# Interface replacements in a minibinder against a Bdellovibrio rhodanese domain

The target was a rhodanese domain-containing protein from Bdellovibrio.

Target sequence: MREISCEQLKERMNEFRLVDVRTPEEYTGELGHIAGTELRPLGPALLEFLKTLNPSENIVFVCRSGARSGQTTLLSEEMGFTSTYNMVGGMLRWNEMGYAVTKGAGK

Starting minibinder: QLIIPSPGLAREIVRRMLIIKKVAKKTVQAIKDLKASKDFSEDKYEEIMRFLGDVGEMAQSFAPYDDPEIKKRRKELLAVLAQGQ

Predicted complex (target, then binder):
């Protein structure tokens, strides 16, 4: 599967649509979320959402550790997406790097 | 509450199920690899188990469709998921 580091993403954020596949509780929780990231929790609704998109769209999937988003990236590749990426280390690594997050329900 | 899908919808659902089954097999293998790893990560294990559970929900979402191919592919997907238990 295709991967991108938190550092690479931080430098190139304008190039990607950011999709967080965590639960709503995690998205609003203590690790926060990246501003502008769409919340699309794993499940049937995420699959339906992906089907509405152009397969060439540039997307970075995000979760807590990178494991769920890694499997989500694999799913997107099997669906024919050509420019989808897993953020390595997830929100744990993003916070470890000291990068900005939105906490609570804010954008 | 059974749903008889149009031929086009049935074909699309079968296509989705085959993709999901392929990913489910890789997810089950990822669980087995984590359990065997000397560098076991509980966070990664919990996240992959959550993903497997969500694939189970996707399999359940196909249950209302009264179509022979959908029923067949759903049984195959459920059998793969059982290997991750």
């Amino acid at each position: 599967m295709r991967e991108i580091s938190c550092e690479q993403l931080k430098e190139r954020m304008n190039e990607f649509r950011l999709v967080d596949v965590r639960t709503p509780e995690e998205y609003t929780g203590e690790l926060g979320h990246i501003a502008g990231t769409e919340l699309r929790p794993l499940g049937p609704a995420l699959l339906e959402f992906l089907k509405t998109l152009n397969p060439s769209e540039n997307i970075v999937f995000v979760c807590r550790s990178g494991a769920r988003s890694g499997q989500t990236t694999l799913l997107s590749e099997e669906m024919g997406f050509t420019s989808t990426y897993n953020m390595v280390g997830g929100m744990l690594r993003w916070n470890e790097m000291g990068y900005a997050v939105t906490k609570g329900a804010g954008k | 509450q059974l749903i008889i899908p149009s031929p086009g919808l049935a074909r699309e659902i079968v296509r989705r199920m085959l993709i999901i089954k392929k990913v489910a097999k890789k997810t089950v293998q990822a669980i087995k690899d984590l359990k065997a790893s000397k560098d076991f990560s509980e966070d990664k294990y919990e996240e992959i188990m959550r993903f497997l559970g969500d694939v189970g929900e996707m399999a359940q979402s196909f249950a209302p469709y009264d179509d022979p191919e959908i029923k067949k592919r759903r049984k195959e997907l459920l059998a793969v998921l059982a290997q991750g238990q």

All structures and binding effects described here were predicted by computation, and none was measured.

## Binder helices along the target's Leu42–Pro44 and Arg64–Glu78 stretches

The replacement K44N, in binder helix 2, left predicted affinity essentially unchanged. Lys44 had only grazed target Ser65 and Ala67, whereas the shorter asparagine hydrogen-bonded to Ser65 and rested against Ala67. These closer contacts brought no evident benefit, and the starting design remained the current lead.

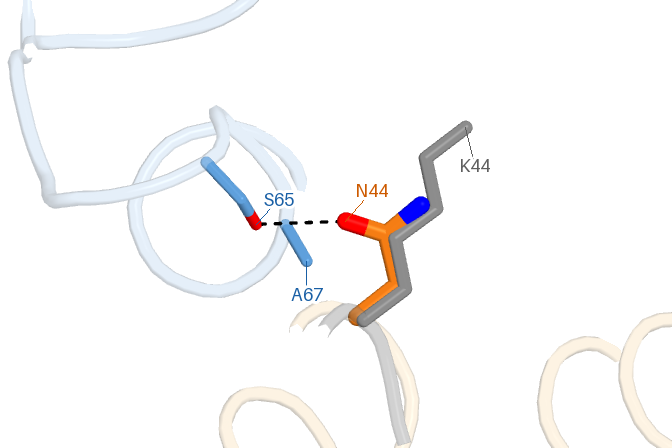
K44N beside target Ser65 and Ala67, with the old side chain in gray, the new one in orange and target residues in blue. In every panel, a dashed line is a polar contact in that particular model; a bond that most other predictions lack is treated as absent in the text.

With K44M, predicted affinity fell. The mutant could not be placed reliably on the target, so its contacts were unknown. Since lysine and asparagine had performed alike, this position at the edge of the interface may prefer a polar side chain to a hydrophobic one.

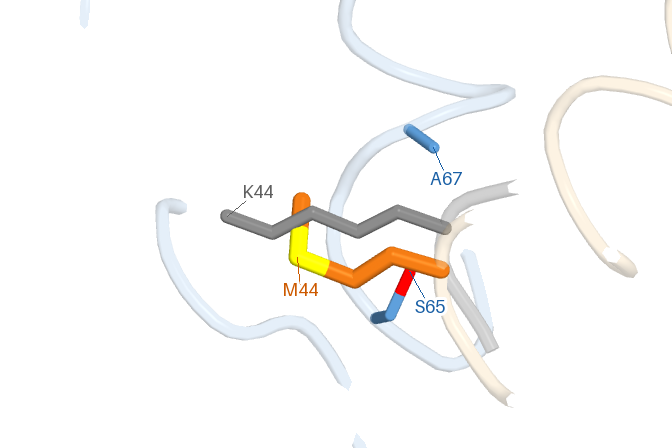
K44M with target Ser65 and Ala67.

Combining E47D and F51H in helix 2 was expected to reduce affinity sharply. Binder Glu47 had hydrogen-bonded to target Ser65 and formed a salt bridge with Arg68, while binder Phe51 had lain against target Leu42 and Gln71. No dependable complex emerged with the shorter acid and the more polar ring, and this mutant alone could not separate their effects.

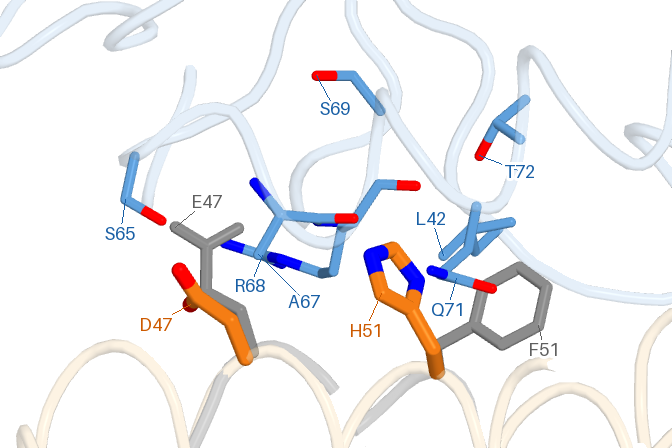
E47D and F51H overlaid on the current lead's pose, near target Leu42, Ser65, Arg68 and Gln71.

Further along helix 2, M58F lowered predicted affinity. Met58 had rested on the target loop at Gly43 and Pro44, and the mutant's position on the target was uncertain. A flexible methionine may follow the contour of this loop better than a rigid aromatic ring.

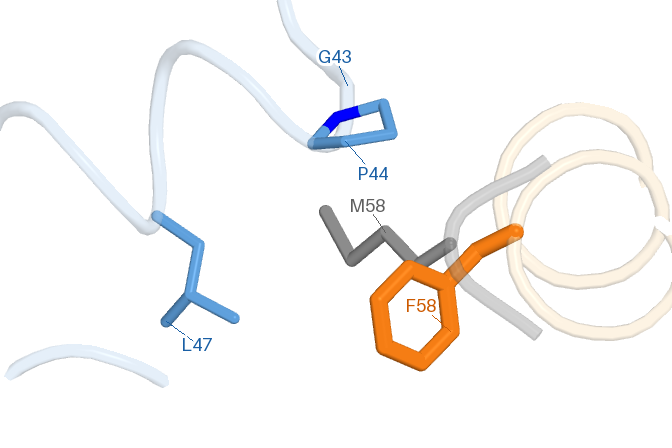
M58F with target Gly43, Pro44 and Leu47.

For the mutant carrying K26S in helix 1 and D43W in helix 2, predicted affinity fell steeply. Binder Lys26 had touched target Leu74 and paired with Glu78, and binder Asp43 had paired with target Arg64. Removing these complementary charges was a plausible cause, as was the bulk of tryptophan, but no reliable structure was available and neither replacement was tested alone.

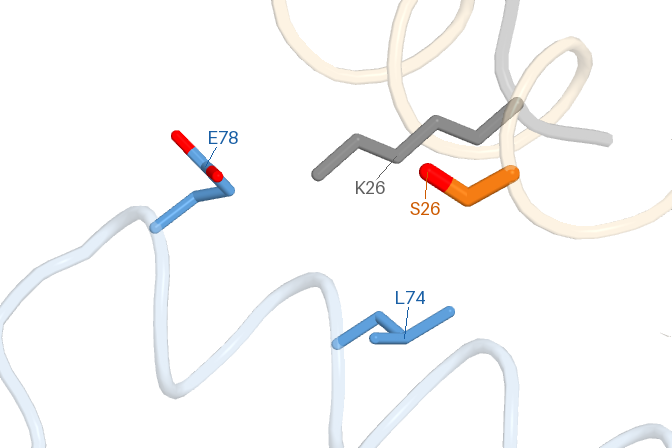
K26S with target Leu74 and Glu78.

A large drop in predicted affinity followed M58K. How this mutant would sit was unresolved. Lysine is flexible like methionine, but it would bring a charge to the largely nonpolar surface at target Gly43 and Pro44, where shedding its surrounding water would probably be costly.

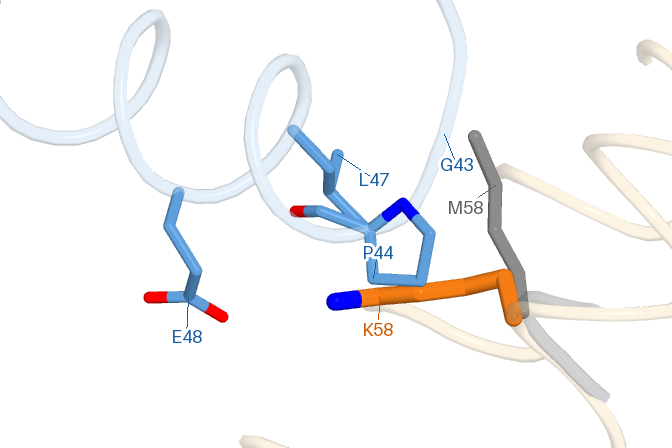
M58K overlaid on the current lead's pose, with target Gly43, Pro44, Leu47 and Glu48.

E47D together with F51Q was expected to reduce affinity. The pair shortened the acid facing target Ser65 and Arg68 and exchanged the ring against target Leu42 and Gln71 for a polar amide. Modelling gave no trustworthy arrangement, and either replacement could have been responsible on this evidence.

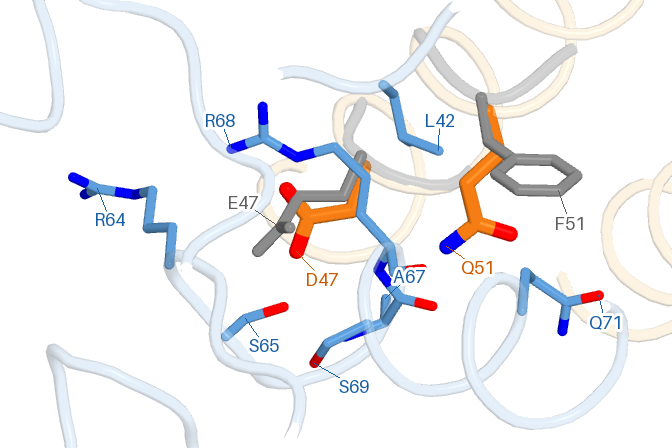
E47D and F51Q overlaid on the current lead's pose, near target Leu42, Ser65, Arg68 and Gln71.

With E47D alone, predicted affinity rose sharply, and this mutant became the current lead. Asp47 kept the hydrogen bonds to the side chain and backbone of target Ser65, the salt bridge with Arg68 and the packing against Ala67 and Arg68. It gave up glutamate's packing against Arg64 and Ser65 and its hydrogen bond to the Arg68 backbone. Elsewhere, binder Asp43 reached target Leu92, and binder Met58 reached target Leu47.

Aspartate carries the same charge on a chain shorter by one methylene, which may have let helix 2 settle more snugly. The result also implied that the losses in both double mutants containing E47D had come from replacing Phe51.

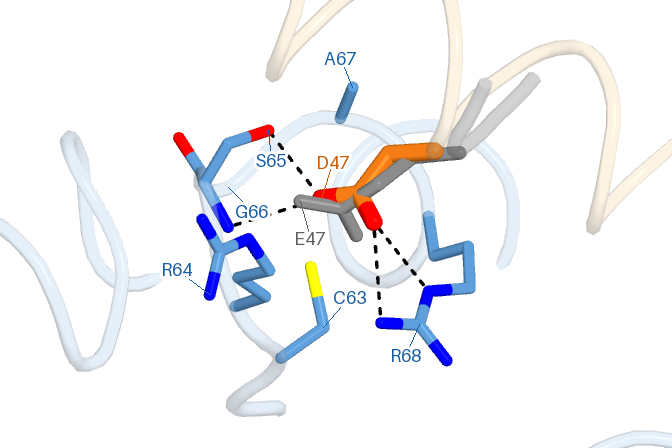
E47D with the target segment from Cys63 to Arg68.

## Target Leu42, Leu47 and the charges at Glu48 and Lys51

In helix 1, I20M made no appreciable difference to predicted affinity and was not kept. Methionine, like isoleucine, only brushed target Leu47 and Leu75. Binder Val23 and Thr27 gained packing against target Leu74 and Gln71, respectively, while binder Ser61 lost its contact with target Pro44, changes that may have offset one another.

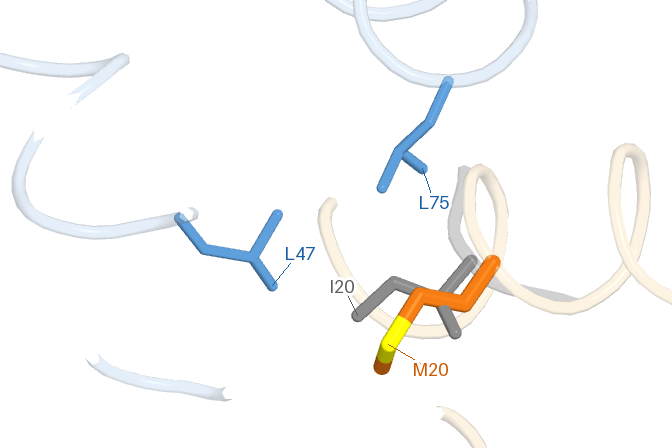
I20M with target Leu47 and Leu75.

F51D was expected to reduce affinity greatly. The replacement removed the aromatic surface that had met target Leu42 and Gln71, and the mutant had no well-defined placement. A small, charged carboxylate would probably both underfill this space and be poorly solvated in it.

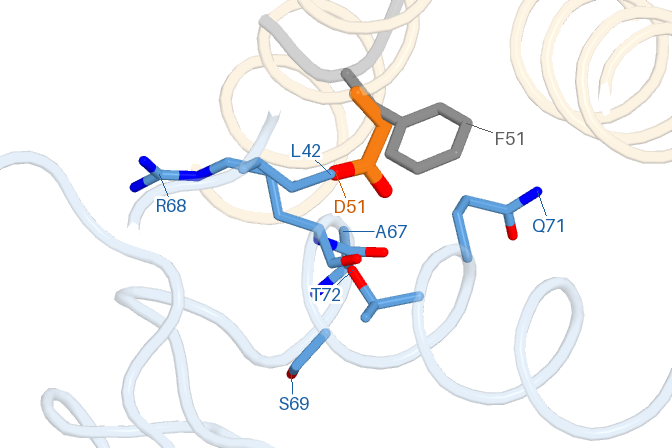
F51D overlaid on the current lead's pose, near target Leu42, Arg68, Gln71 and Thr72.

Predicted affinity rose with R16D in helix 1, which joined E47D in the current lead. Arg16 had formed a salt bridge with target Glu48 while lying close to the like charge of Lys51. Aspartate reversed that arrangement, pairing with Lys51 and sitting near Glu48. Binder Glu57 also gained contact with target Pro44, while binder Met58 lost contact with target Leu47. Since either residue faced both attraction and repulsion, complementing Lys51, against which both packed, appeared to matter more.

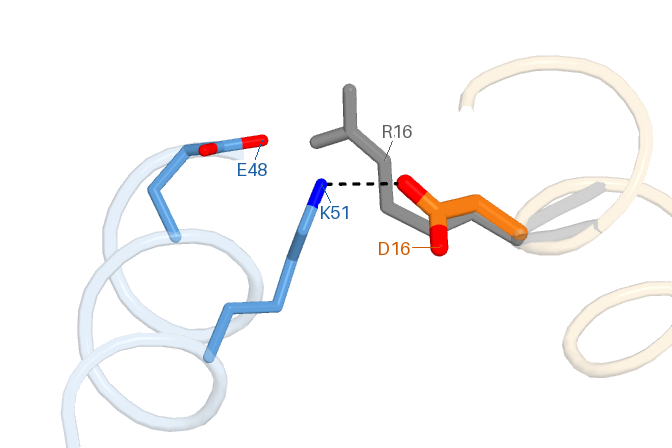
R16D with target Glu48 and Lys51.

## Helix 2 and the target surface around Ser65 and Gln71

The double replacement D47P and I48A caused a steep fall in predicted affinity. Proline could not reproduce the hydrogen bonds of binder Asp47 to target Ser65 or its salt bridge with Arg68, and it tends to disrupt helices. Alanine cut back the side chain that had touched target Gln71. The complex could not be modelled with confidence, and the share of each replacement remained unknown.

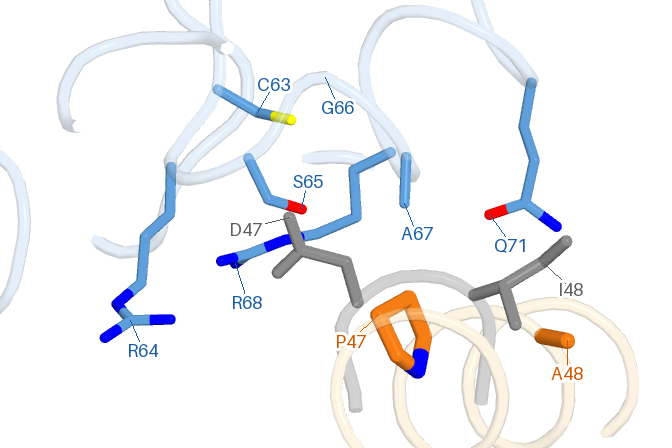
D47P and I48A with target Cys63 to Arg68 and Gln71.

Restoring glutamate through D47E lowered predicted affinity. Glu47 still hydrogen-bonded to target Ser65 and paired with Arg68, but binder Asp43 lost contact with target Leu92, and binder Ile48 with target Gln71. The preference for aspartate thus held in a second background, suggesting that the length of this acid influenced how its neighbors fitted.

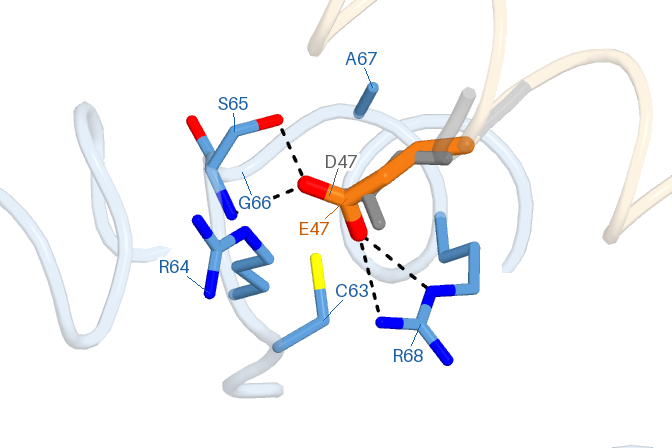
D47E with the target segment from Cys63 to Arg68.

With F51L, predicted affinity fell sharply. Leucine still met target Leu42 and Gln71, but contacts shifted elsewhere. Binder Asp43, Glu46 and Asp47 made new contacts with target Arg64, whereas in helix 1, Asp16 lost its packing against target Lys51, and Lys22 and Val23 lost theirs against target Glu78. Hydrophobicity alone was apparently insufficient, and the larger, flat ring may have helped seat both helices at once.

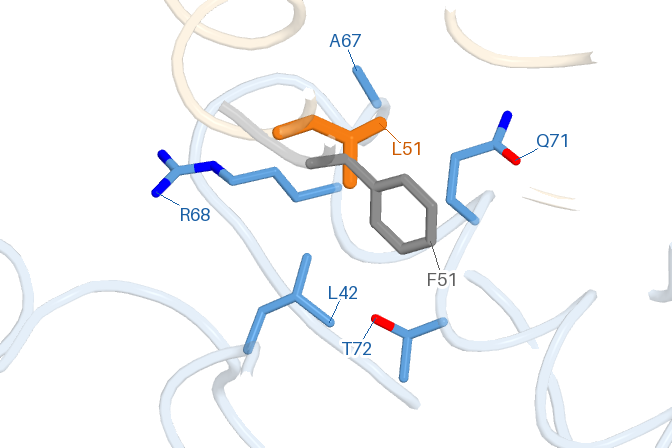
F51L with target Leu42, Ala67, Arg68, Gln71 and Thr72.

D43S and S61Y, at opposite ends of the contact face of helix 2, were together expected to reduce affinity greatly. Ser43 lacked the salt bridge to target Arg64 and only skimmed Leu92, while Tyr61 lay against target Pro44 as serine had. Binder Glu46 picked up a salt bridge with Arg64, but binder Val23 and Glu57 lost contact with target Glu78 and Pro44, respectively. Either the missing charge or the added bulk could have contributed.

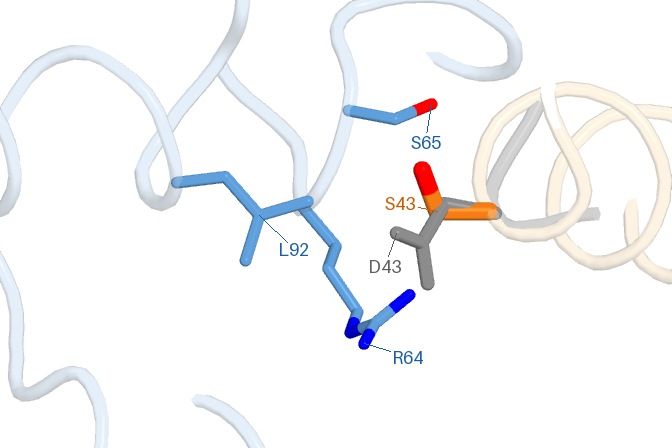
D43S with target Arg64, Ser65 and Leu92.

The F51N mutant showed a large fall in predicted affinity. No reliable binding geometry was obtained, but a small polar amide would be a poor substitute for the ring against target Leu42 and Gln71. Because asparagine is neutral, the earlier loss with aspartate at this position was probably not due to charge alone.

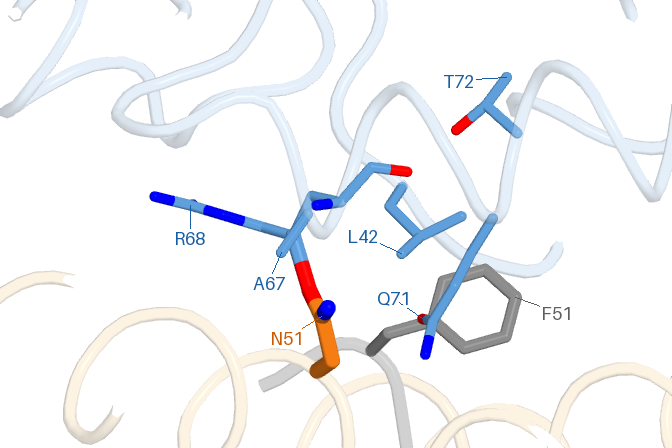
F51N with target Leu42, Ala67, Arg68, Gln71 and Thr72.

## The target's Gln71–Met79 helix and Leu42 loop

When I19T and T27N were combined in helix 1, predicted affinity dropped steeply. Binder Ile19 had lain against target Glu78 and Met79, and binder Thr27 had hydrogen-bonded to target Gln71. Threonine at 19 offered less nonpolar surface, and asparagine at 27 changed the reach of the hydrogen-bonding group. Either may have mattered, but the mutant's placement was too uncertain to show how.

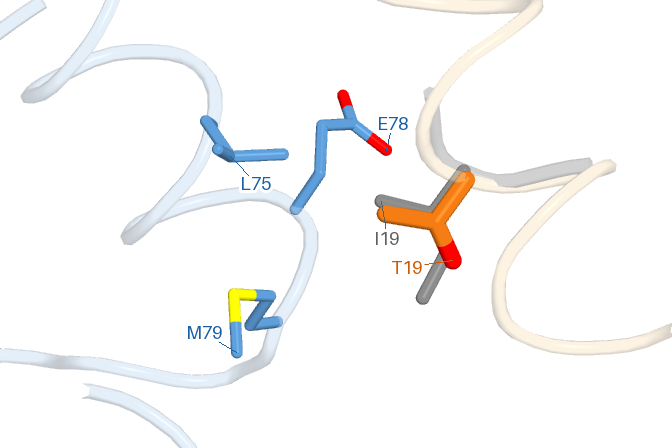
I19T with target Leu75, Glu78 and Met79.

The pairing of I20L in helix 1 with D54G in helix 2 was expected to enhance affinity, and both entered the current lead. Leu20 packed against target Leu75, which isoleucine had scarcely reached, while Gly54 largely gave up aspartate's contact with target Leu42. Binder Glu12 and Lys26 gained packing against target Lys51 and Leu74, respectively. Binder Ile48 shifted from target Gln71 to Ala67, and binder Asp47 no longer lay near the like charge of target Glu26. Leucine's different branching may have improved the fit, and removing a charge beside Leu42 may have helped, but neither replacement was tested separately.

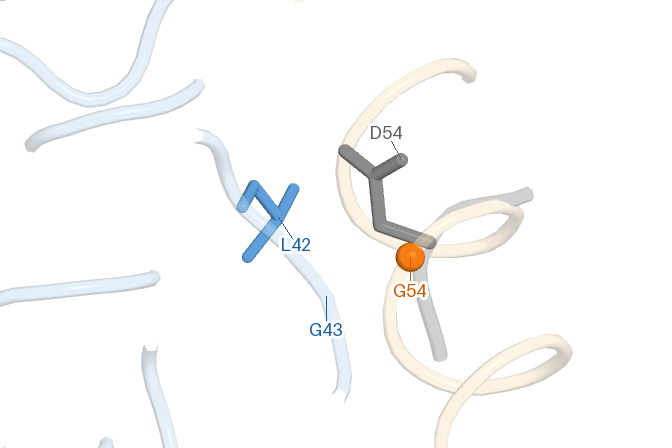
D54G with target Leu42 and Gly43.

## The interface as a whole

The best design carried R16D, I20L, E47D and D54G, and its predicted affinity was far above that of the starting design. Its interface was modelled with confidence.

Final sequence: QLIIPSPGLAREIVRDMLILKKVAKKTVQAIKDLKASKDFSEDKYEDIMRFLGGVGEMAQSFAPYDDPEIKKRRKELLAVLAQGQ

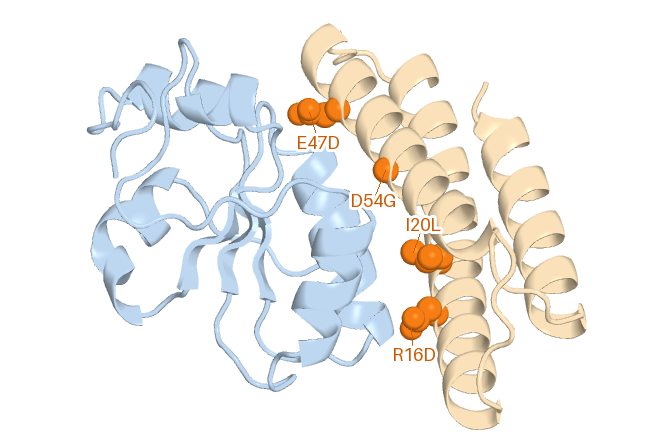
The final complex, with the target in pale blue, the binder in pale orange and the side chains that differ from the start as orange spheres.

On binder helix 2, the predictions most clearly favored a short acid at position 47, engaging target Ser65 and Arg68, and phenylalanine at 51, against target Leu42 and Gln71. Methionine was the preferred residue at 58, over target Gly43 and Pro44. On helix 1, they favored aspartate over arginine at 16, opposite target Lys51. Leucine at 20, against target Leu75, was favored in combination with glycine at 54.

The best design also kept salt bridges from binder Asp43 to target Arg64 and from binder Lys26 to target Glu78, along with nonpolar Ile19 against target Met79 and a hydrogen bond from Thr27 to target Gln71. Support for these came only from double mutants, so their individual importance was less certain.

The predictions argued against smaller or polar residues at binder position 51, the longer acid at 47, lysine or phenylalanine at 58 and methionine at 44, as well as proline at 47 combined with alanine at 48. Overall, they favored a nonpolar center flanked by complementary charges, with side-chain size and shape matched closely enough that even conservative replacements mattered.